Student: What is the target, and where does the binder sit?

Tutor: It is an Lrp/AsnC family transcriptional regulator from Pedomonas. The site combines a strand with a neighboring, largely hydrophobic helical surface.

Student: Here is the target sequence: MADDLDNYDWKLLRALQKDSRLSHVQLSDQVNLSPSQCARRLQRLEALGVIRGYTMVVDQKRVGLGLTALVHVTLERQAAATVEPTRRAILAMPEVVECLMVTGDNDYQLKVVVRDLEAFSAFINQKLMSLPGLQTMRSNIVLDQLKPYEGLPLG

And the starting minibinder, 76 residues long: DEEIEEMRKFAKRLAKNAAERFGLDDVKVISEDGNSIIIELSNDKMKIIIIVELEKDKNGKKYFRFIFIKVRKSKQ

In silico complex, binder last:
């Protein structure tokens, strides 16, 4: 799939990663294609799943989401039948903004975003504690986001 | 200290909810010193250990780290 991307495709991806609101006209100026050629290429990149979607970045503190926690969760080995339902439950929790299955024995790394410690306590007690097969939870509160997500290294 | 009281409240809520969800009728504060609390909950089948630690960053801002471990007891 990456071998099918030409130099114009890469230029479009780099431009949109920096500013996803660029119009087809603005993109055409940056990549030396017509606006209609940009539109067709973007449609193809979306259809191929290279572009999975578009989003904006929100400042958490300005919207009152003042606590970020990293929560490591393990499930009991004997609870193999609960793995898929537990994974589905975690993915449905809006407080969990990222969930990674990591190396180890049924290990999940969650990034949790809530308003404050009271909300974090409620989330743990009402949602995470209810996970079937839960063995351990360990949390660390994020003190500072020293390098925010700035996009993929697209060259 | 106000941050220590918040830590204790957080730990007590975790313990209360764990006791209810897992049917644990024996609740003990194993350790409580200035920056940490350890609570053990148990019944005849399992034990849960909750550890909450108050930590401080370079600017003096305080935060909690918690650990929750469920341990099954041996038969008999």

How do they meet?

Tutor: The binder's fourth strand pairs with the target backbone at Q135, M137 and S139, while its first helix lies along target L117 to S130. All structures and outcomes here are computed predictions, plausible but untested by experiment. Each trial is compared with the parent sequence, the best design so far.

Student: What comes of R to G at position 13, L to F at 14 and F to L at 66?

Tutor: Together they are predicted to diminish binding. Binder F66 rests against target F120, I124, M137 and S139, and binder L14 also meets I124. The variant has no reliable placement, but leucine may underfill that patch, and glycine may loosen the helix.

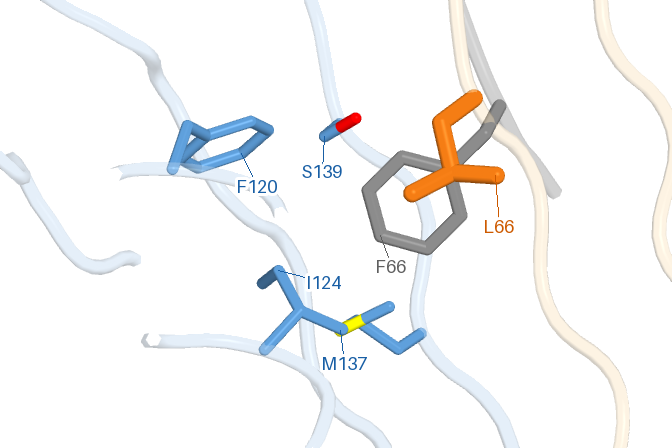
F to L at position 66 beside target F120, I124, M137 and S139, with the old side chain gray, the new orange and the target blue. The close-ups each come from a single predicted structure, whose polar contacts are dashed; the description keeps to bonds found in a majority of the models.

Student: And R to L at position 65, with I to Q at both 67 and 69?

Tutor: This trial is predicted to be deleterious. The binder's strand isoleucines lean on target R138 and T136. The new contacts are uncertain, though losing two strand-favoring, branched side chains could weaken the pairing.

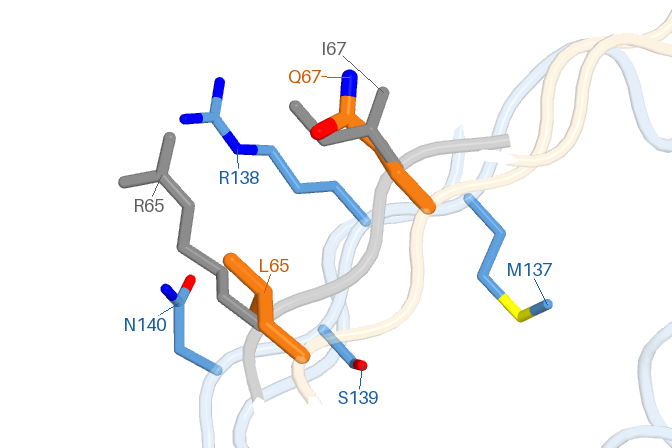
R to L at position 65 and I to Q at 67, near target M137 through N140.

Student: What about F to Y at position 64 alone?

Tutor: It is predicted to be neutral, so the parent sequence stays. Either ring reaches from the strand to target L117, and the hydroxyl brings no evident advantage.

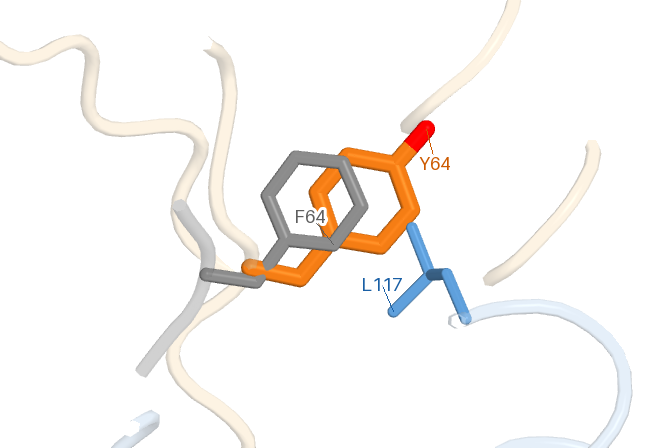
F to Y at position 64, beside target L117.

Student: How about N to S at position 17, R to H at 21 and R to S at 65?

Tutor: These swaps are predicted to boost binding, and all carry forward. On the binder's helix, S17 hydrogen bonds to the backbone of target N125, while H21 gives up arginine's hydrogen bonds and lies against target M129 and S130. Position 65 stays peripheral. Shorter side chains may fit better here, though no swap is isolated.

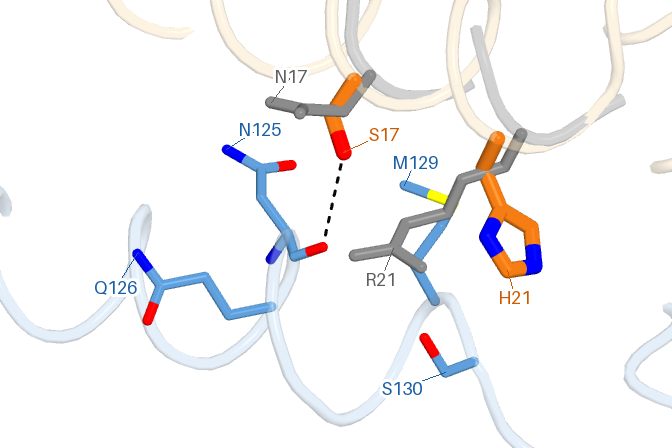
R to H at position 21 and N to S at 17, near target N125, M129 and S130.

Student: Then S to L at position 65, I to Y at 69 and K to Y at 70?

Tutor: They are predicted to diminish binding sharply. Binder K70 forms a salt bridge with target E76 and a hydrogen bond to the target's L134 backbone. Tyrosine cannot supply that charge, a possible cause, although the variant cannot be placed reliably.

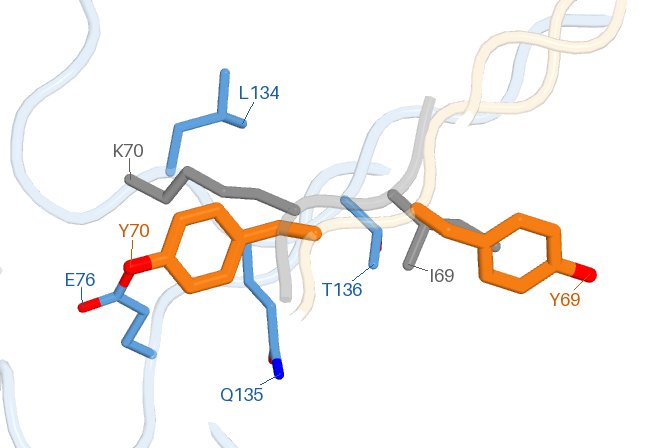
K to Y at position 70 and I to Y at 69, overlaid on the earlier pose near target E76, L134, Q135 and T136.

Student: What of F to L at both positions 10 and 68?

Tutor: The pair is predicted to be strongly deleterious. The binder's helix uses F10 to cover target L117, F120 and S121, and its strand uses F68 against target M129, L134 and M137. No trustworthy arrangement emerges; leucines may be too small to replace the rings.

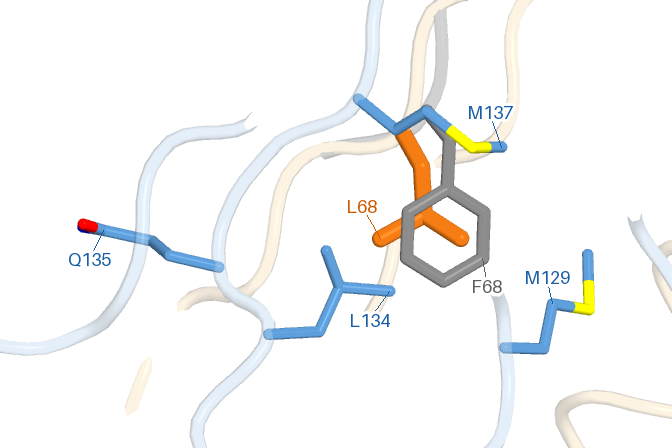
F to L at position 68, among target M129, L134, Q135 and M137.

Student: And F to I at position 10, S to T at 17 and F to M at 64?

Tutor: This trial is predicted to diminish binding greatly. Binder I10 retains only target L117, T17 loses serine's hydrogen bond, and M64 leaves L117. The hold on the target's helix appears to thin in several places.

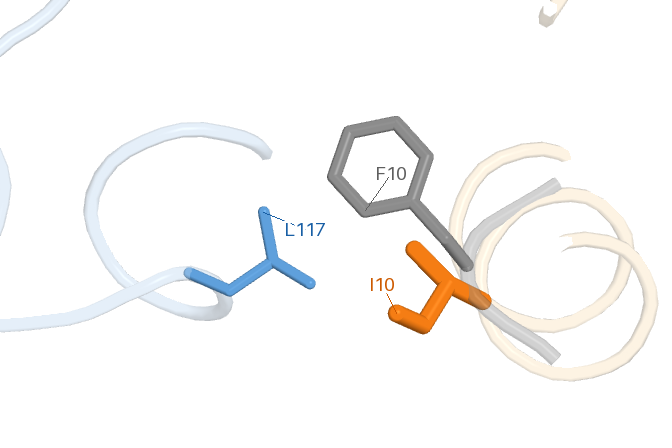
F to I at position 10 beside target L117, with the old binder overlaid on the new pose.

Student: What about F to L at position 10, H to K at 21 and F to Y at 22?

Tutor: The combination is predicted to be deleterious. Binder K21 and Y22 gain hydrogen bonds, but packing against target M129 recedes, and binder L10 merely grazes target S121. The polar gains apparently fail to repay the lost hydrophobic contact.

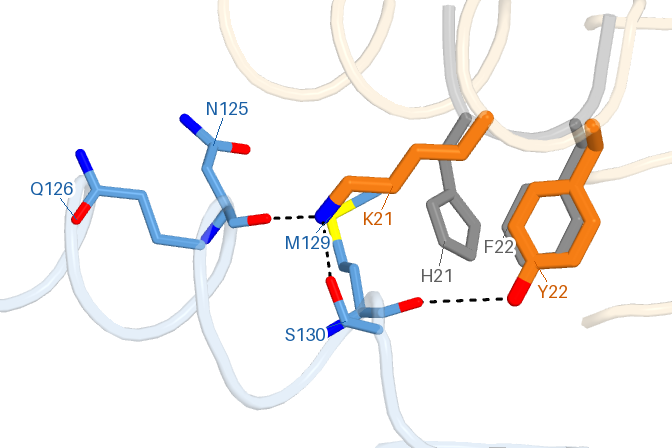
H to K at position 21 and F to Y at 22, near target N125, M129 and S130.

Student: How does F to A at position 64 fare?

Tutor: It is predicted to diminish binding. Alanine cannot reach target L117, and contacts from binder S17, A18 and F66 also slip. Since tyrosine is tolerated, a large ring here probably helps seat the binder.

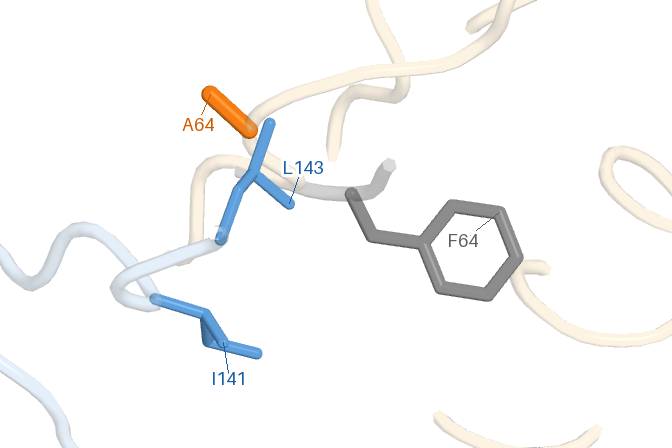
F to A at position 64 near target I141 and L143, with the old binder overlaid on the new pose.

Student: And Y to F at position 63, S to L at 65 and F to I at 68?

Tutor: These strand swaps are predicted to be deleterious. Binder F63 keeps target L143, and L65 gains target N140, while I68 trades target L134 for I124. Binder S17 loses target N125, suggesting that the altered strand shifts the helix.

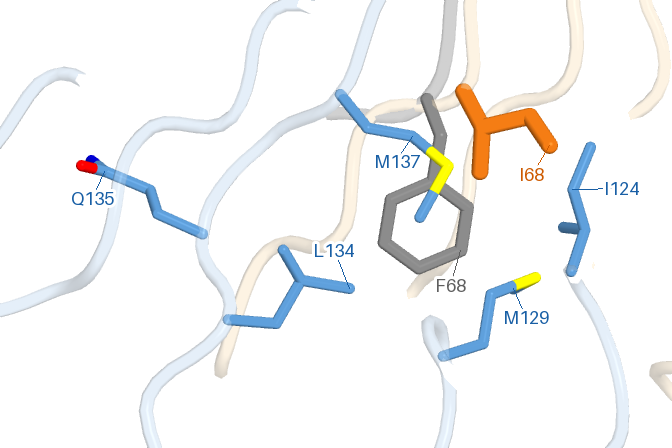
F to I at position 68, among target I124, M129, L134 and M137.

Student: What does F to Y at position 22 do by itself?

Tutor: It is predicted to be beneficial and joins the parent sequence. Both rings at this helix position touch target M129, so the contacts do not explain the gain. Its earlier setback probably reflects the accompanying swaps.

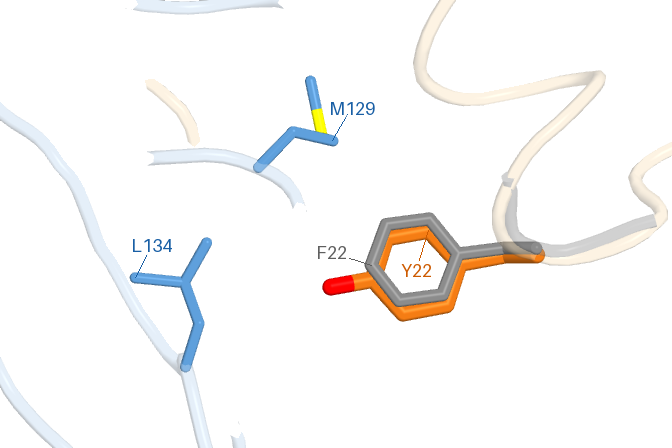
F to Y at position 22, beside target M129 and L134.

Student: Next, R to K at position 13, L to A at 14 and I to M at 69?

Tutor: They are predicted to diminish binding substantially. Binder R13's salt bridge to target E118 disappears, while M69 still meets target T136. Other helix contacts with target F120 and M129 fade, perhaps because alanine leaves the helix less well supported.

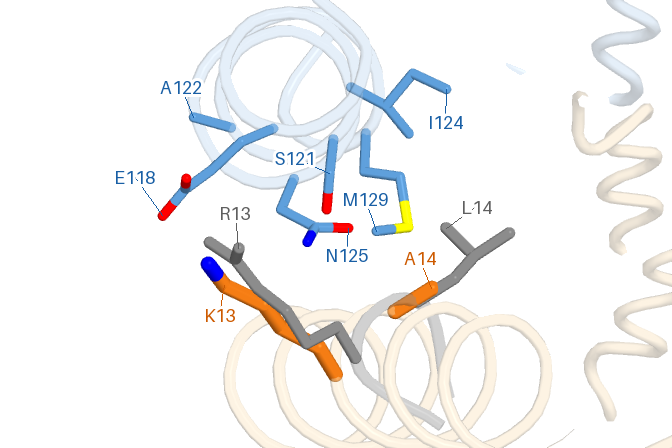
R to K at position 13 and L to A at 14, near target E118, S121, I124 and N125.

Student: How about H to T at position 21 and K to R at 70?

Tutor: Together they are predicted to boost binding, and both are kept. Binder T21 still touches target M129, and R70 preserves lysine's interactions, including the bridge to target E76. Binder F68 adds target T136, but the contacts offer little further explanation.

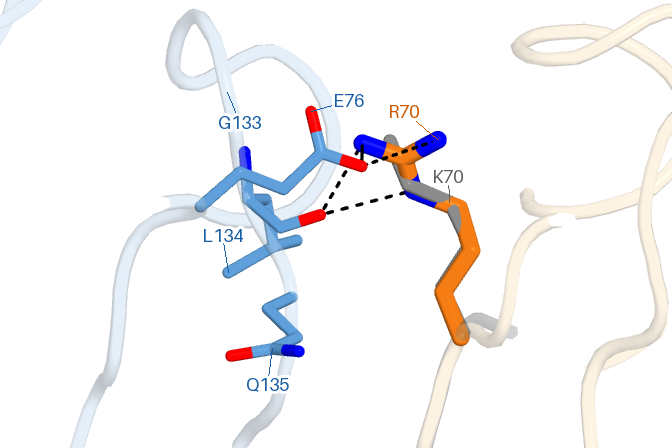
K to R at position 70, beside target E76, G133, L134 and Q135.

Student: And F to L at position 68 alone?

Tutor: That swap is predicted to be strongly deleterious. Binder F68 spans target M129, L134, T136 and M137, whereas the leucine variant has no dependable placement. Hydrophobicity alone seems insufficient; the ring's size and shape probably matter.

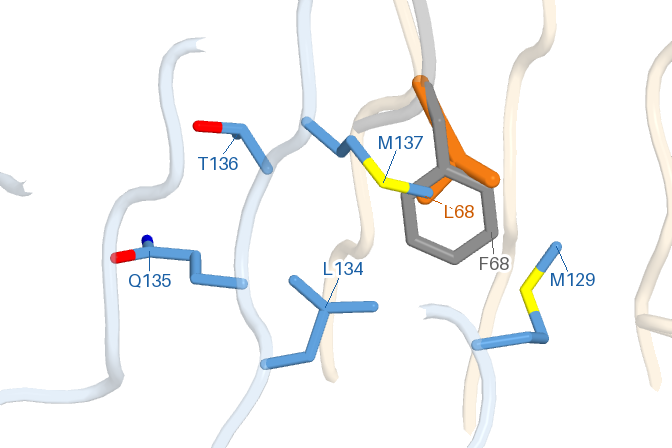
F to L at position 68, among target M129, L134, T136 and M137.

Student: What about S to A at position 17 and S to Q at 65?

Tutor: They are predicted to diminish binding severely. Binder S65 only skims the target, but S17 bonds to the target's N125 backbone. Losing that hydroxyl is a reasonable suspect, though the new geometry is uncertain.

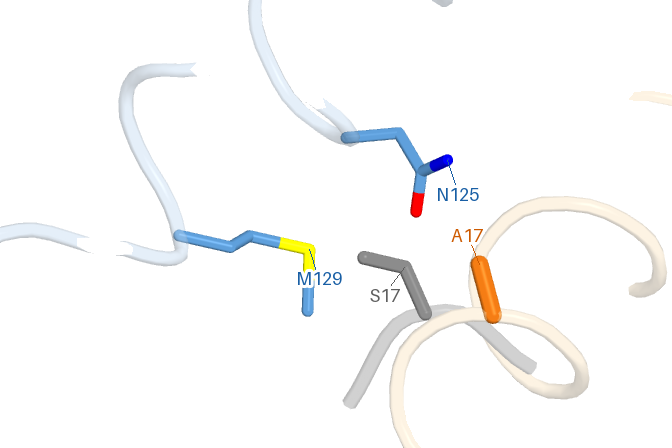
S to A at position 17, beside target N125 and M129.

Student: And L to M at position 14 with S to A at 17?

Tutor: This pair is also predicted to be strongly deleterious. Binder M14, like leucine, makes scant contact. A17 touches target N125 without the hydrogen bond, and binder F10 loses target F120. That again points toward serine's hydroxyl without isolating it.

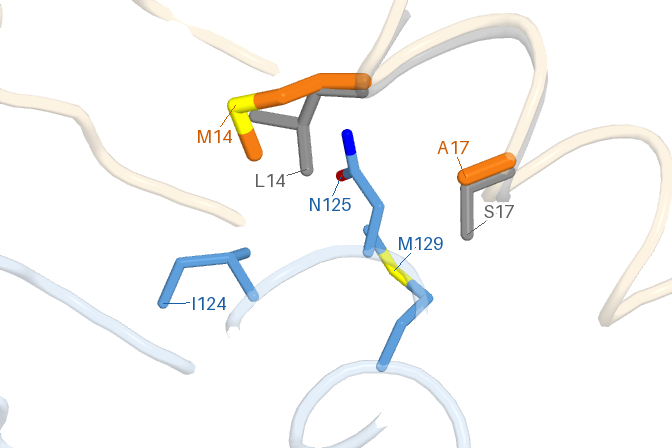
S to A at position 17 and L to M at 14, near target I124, N125 and M129.

Student: What of R to D at position 13, L to M at 14 and D to R at 26?

Tutor: The trial is predicted to be beneficial, and all three are kept. With S17 present, binder M14 settles against target I124, and Y22 hydrogen bonds to the target's M129 backbone. The bridge to target E118 is lost, so it appears dispensable. Binder R26, on the first strand, has no lasting target contact. Better helix packing may explain the gain, but no single swap can claim it.

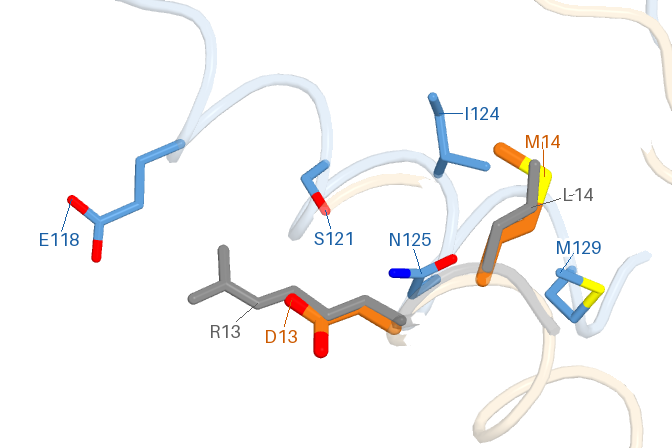
L to M at position 14 and R to D at 13, near target E118, I124 and M129.

Student: Which design is best overall?

Tutor: That one, whose accumulated swaps are predicted to boost binding greatly over the start, with a confidently modelled interface: DEEIEEMRKFAKDMAKSAAETYGLDRVKVISEDGNSIIIELSNDKMKIIIIVELEKDKNGKKYFSFIFIRVRKSKQ

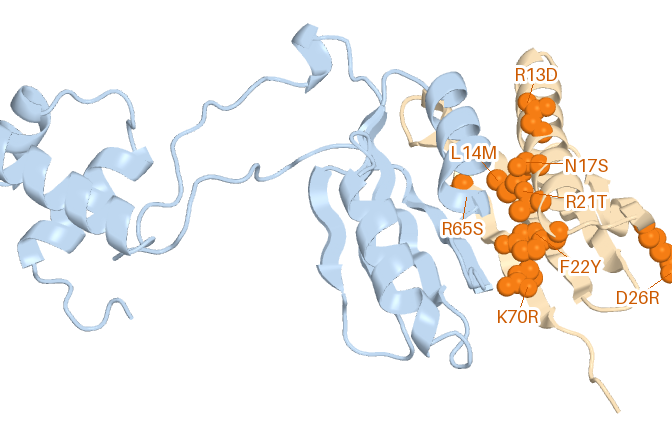
The final complex, with the target pale blue, the binder pale orange and side chains that differ from the start as orange spheres.

Student: So what does this target want from a binder?

Tutor: The predictions favor a strand paired with target Q135 to S139, carrying aromatic rings at binder positions 64, 66 and 68. Single swaps support this at 64 and 68; the case for 66 is less direct. They also favor keeping isoleucines at 67 and 69, and positive charges at 70 and the untested 72, facing target E76.

On the binder's helix, they favor F10 over the hydrophobic patch, M14 against target I124, S17 bonding to the target's N125 backbone, and A18, T21 and Y22 around target M129. Apart from Y22, the helix swaps are only judged in combination. The predictions argue against shrinking the interface rings, replacing S17, removing the charge at 70, or giving up hydrophobic packing for extra hydrogen bonds.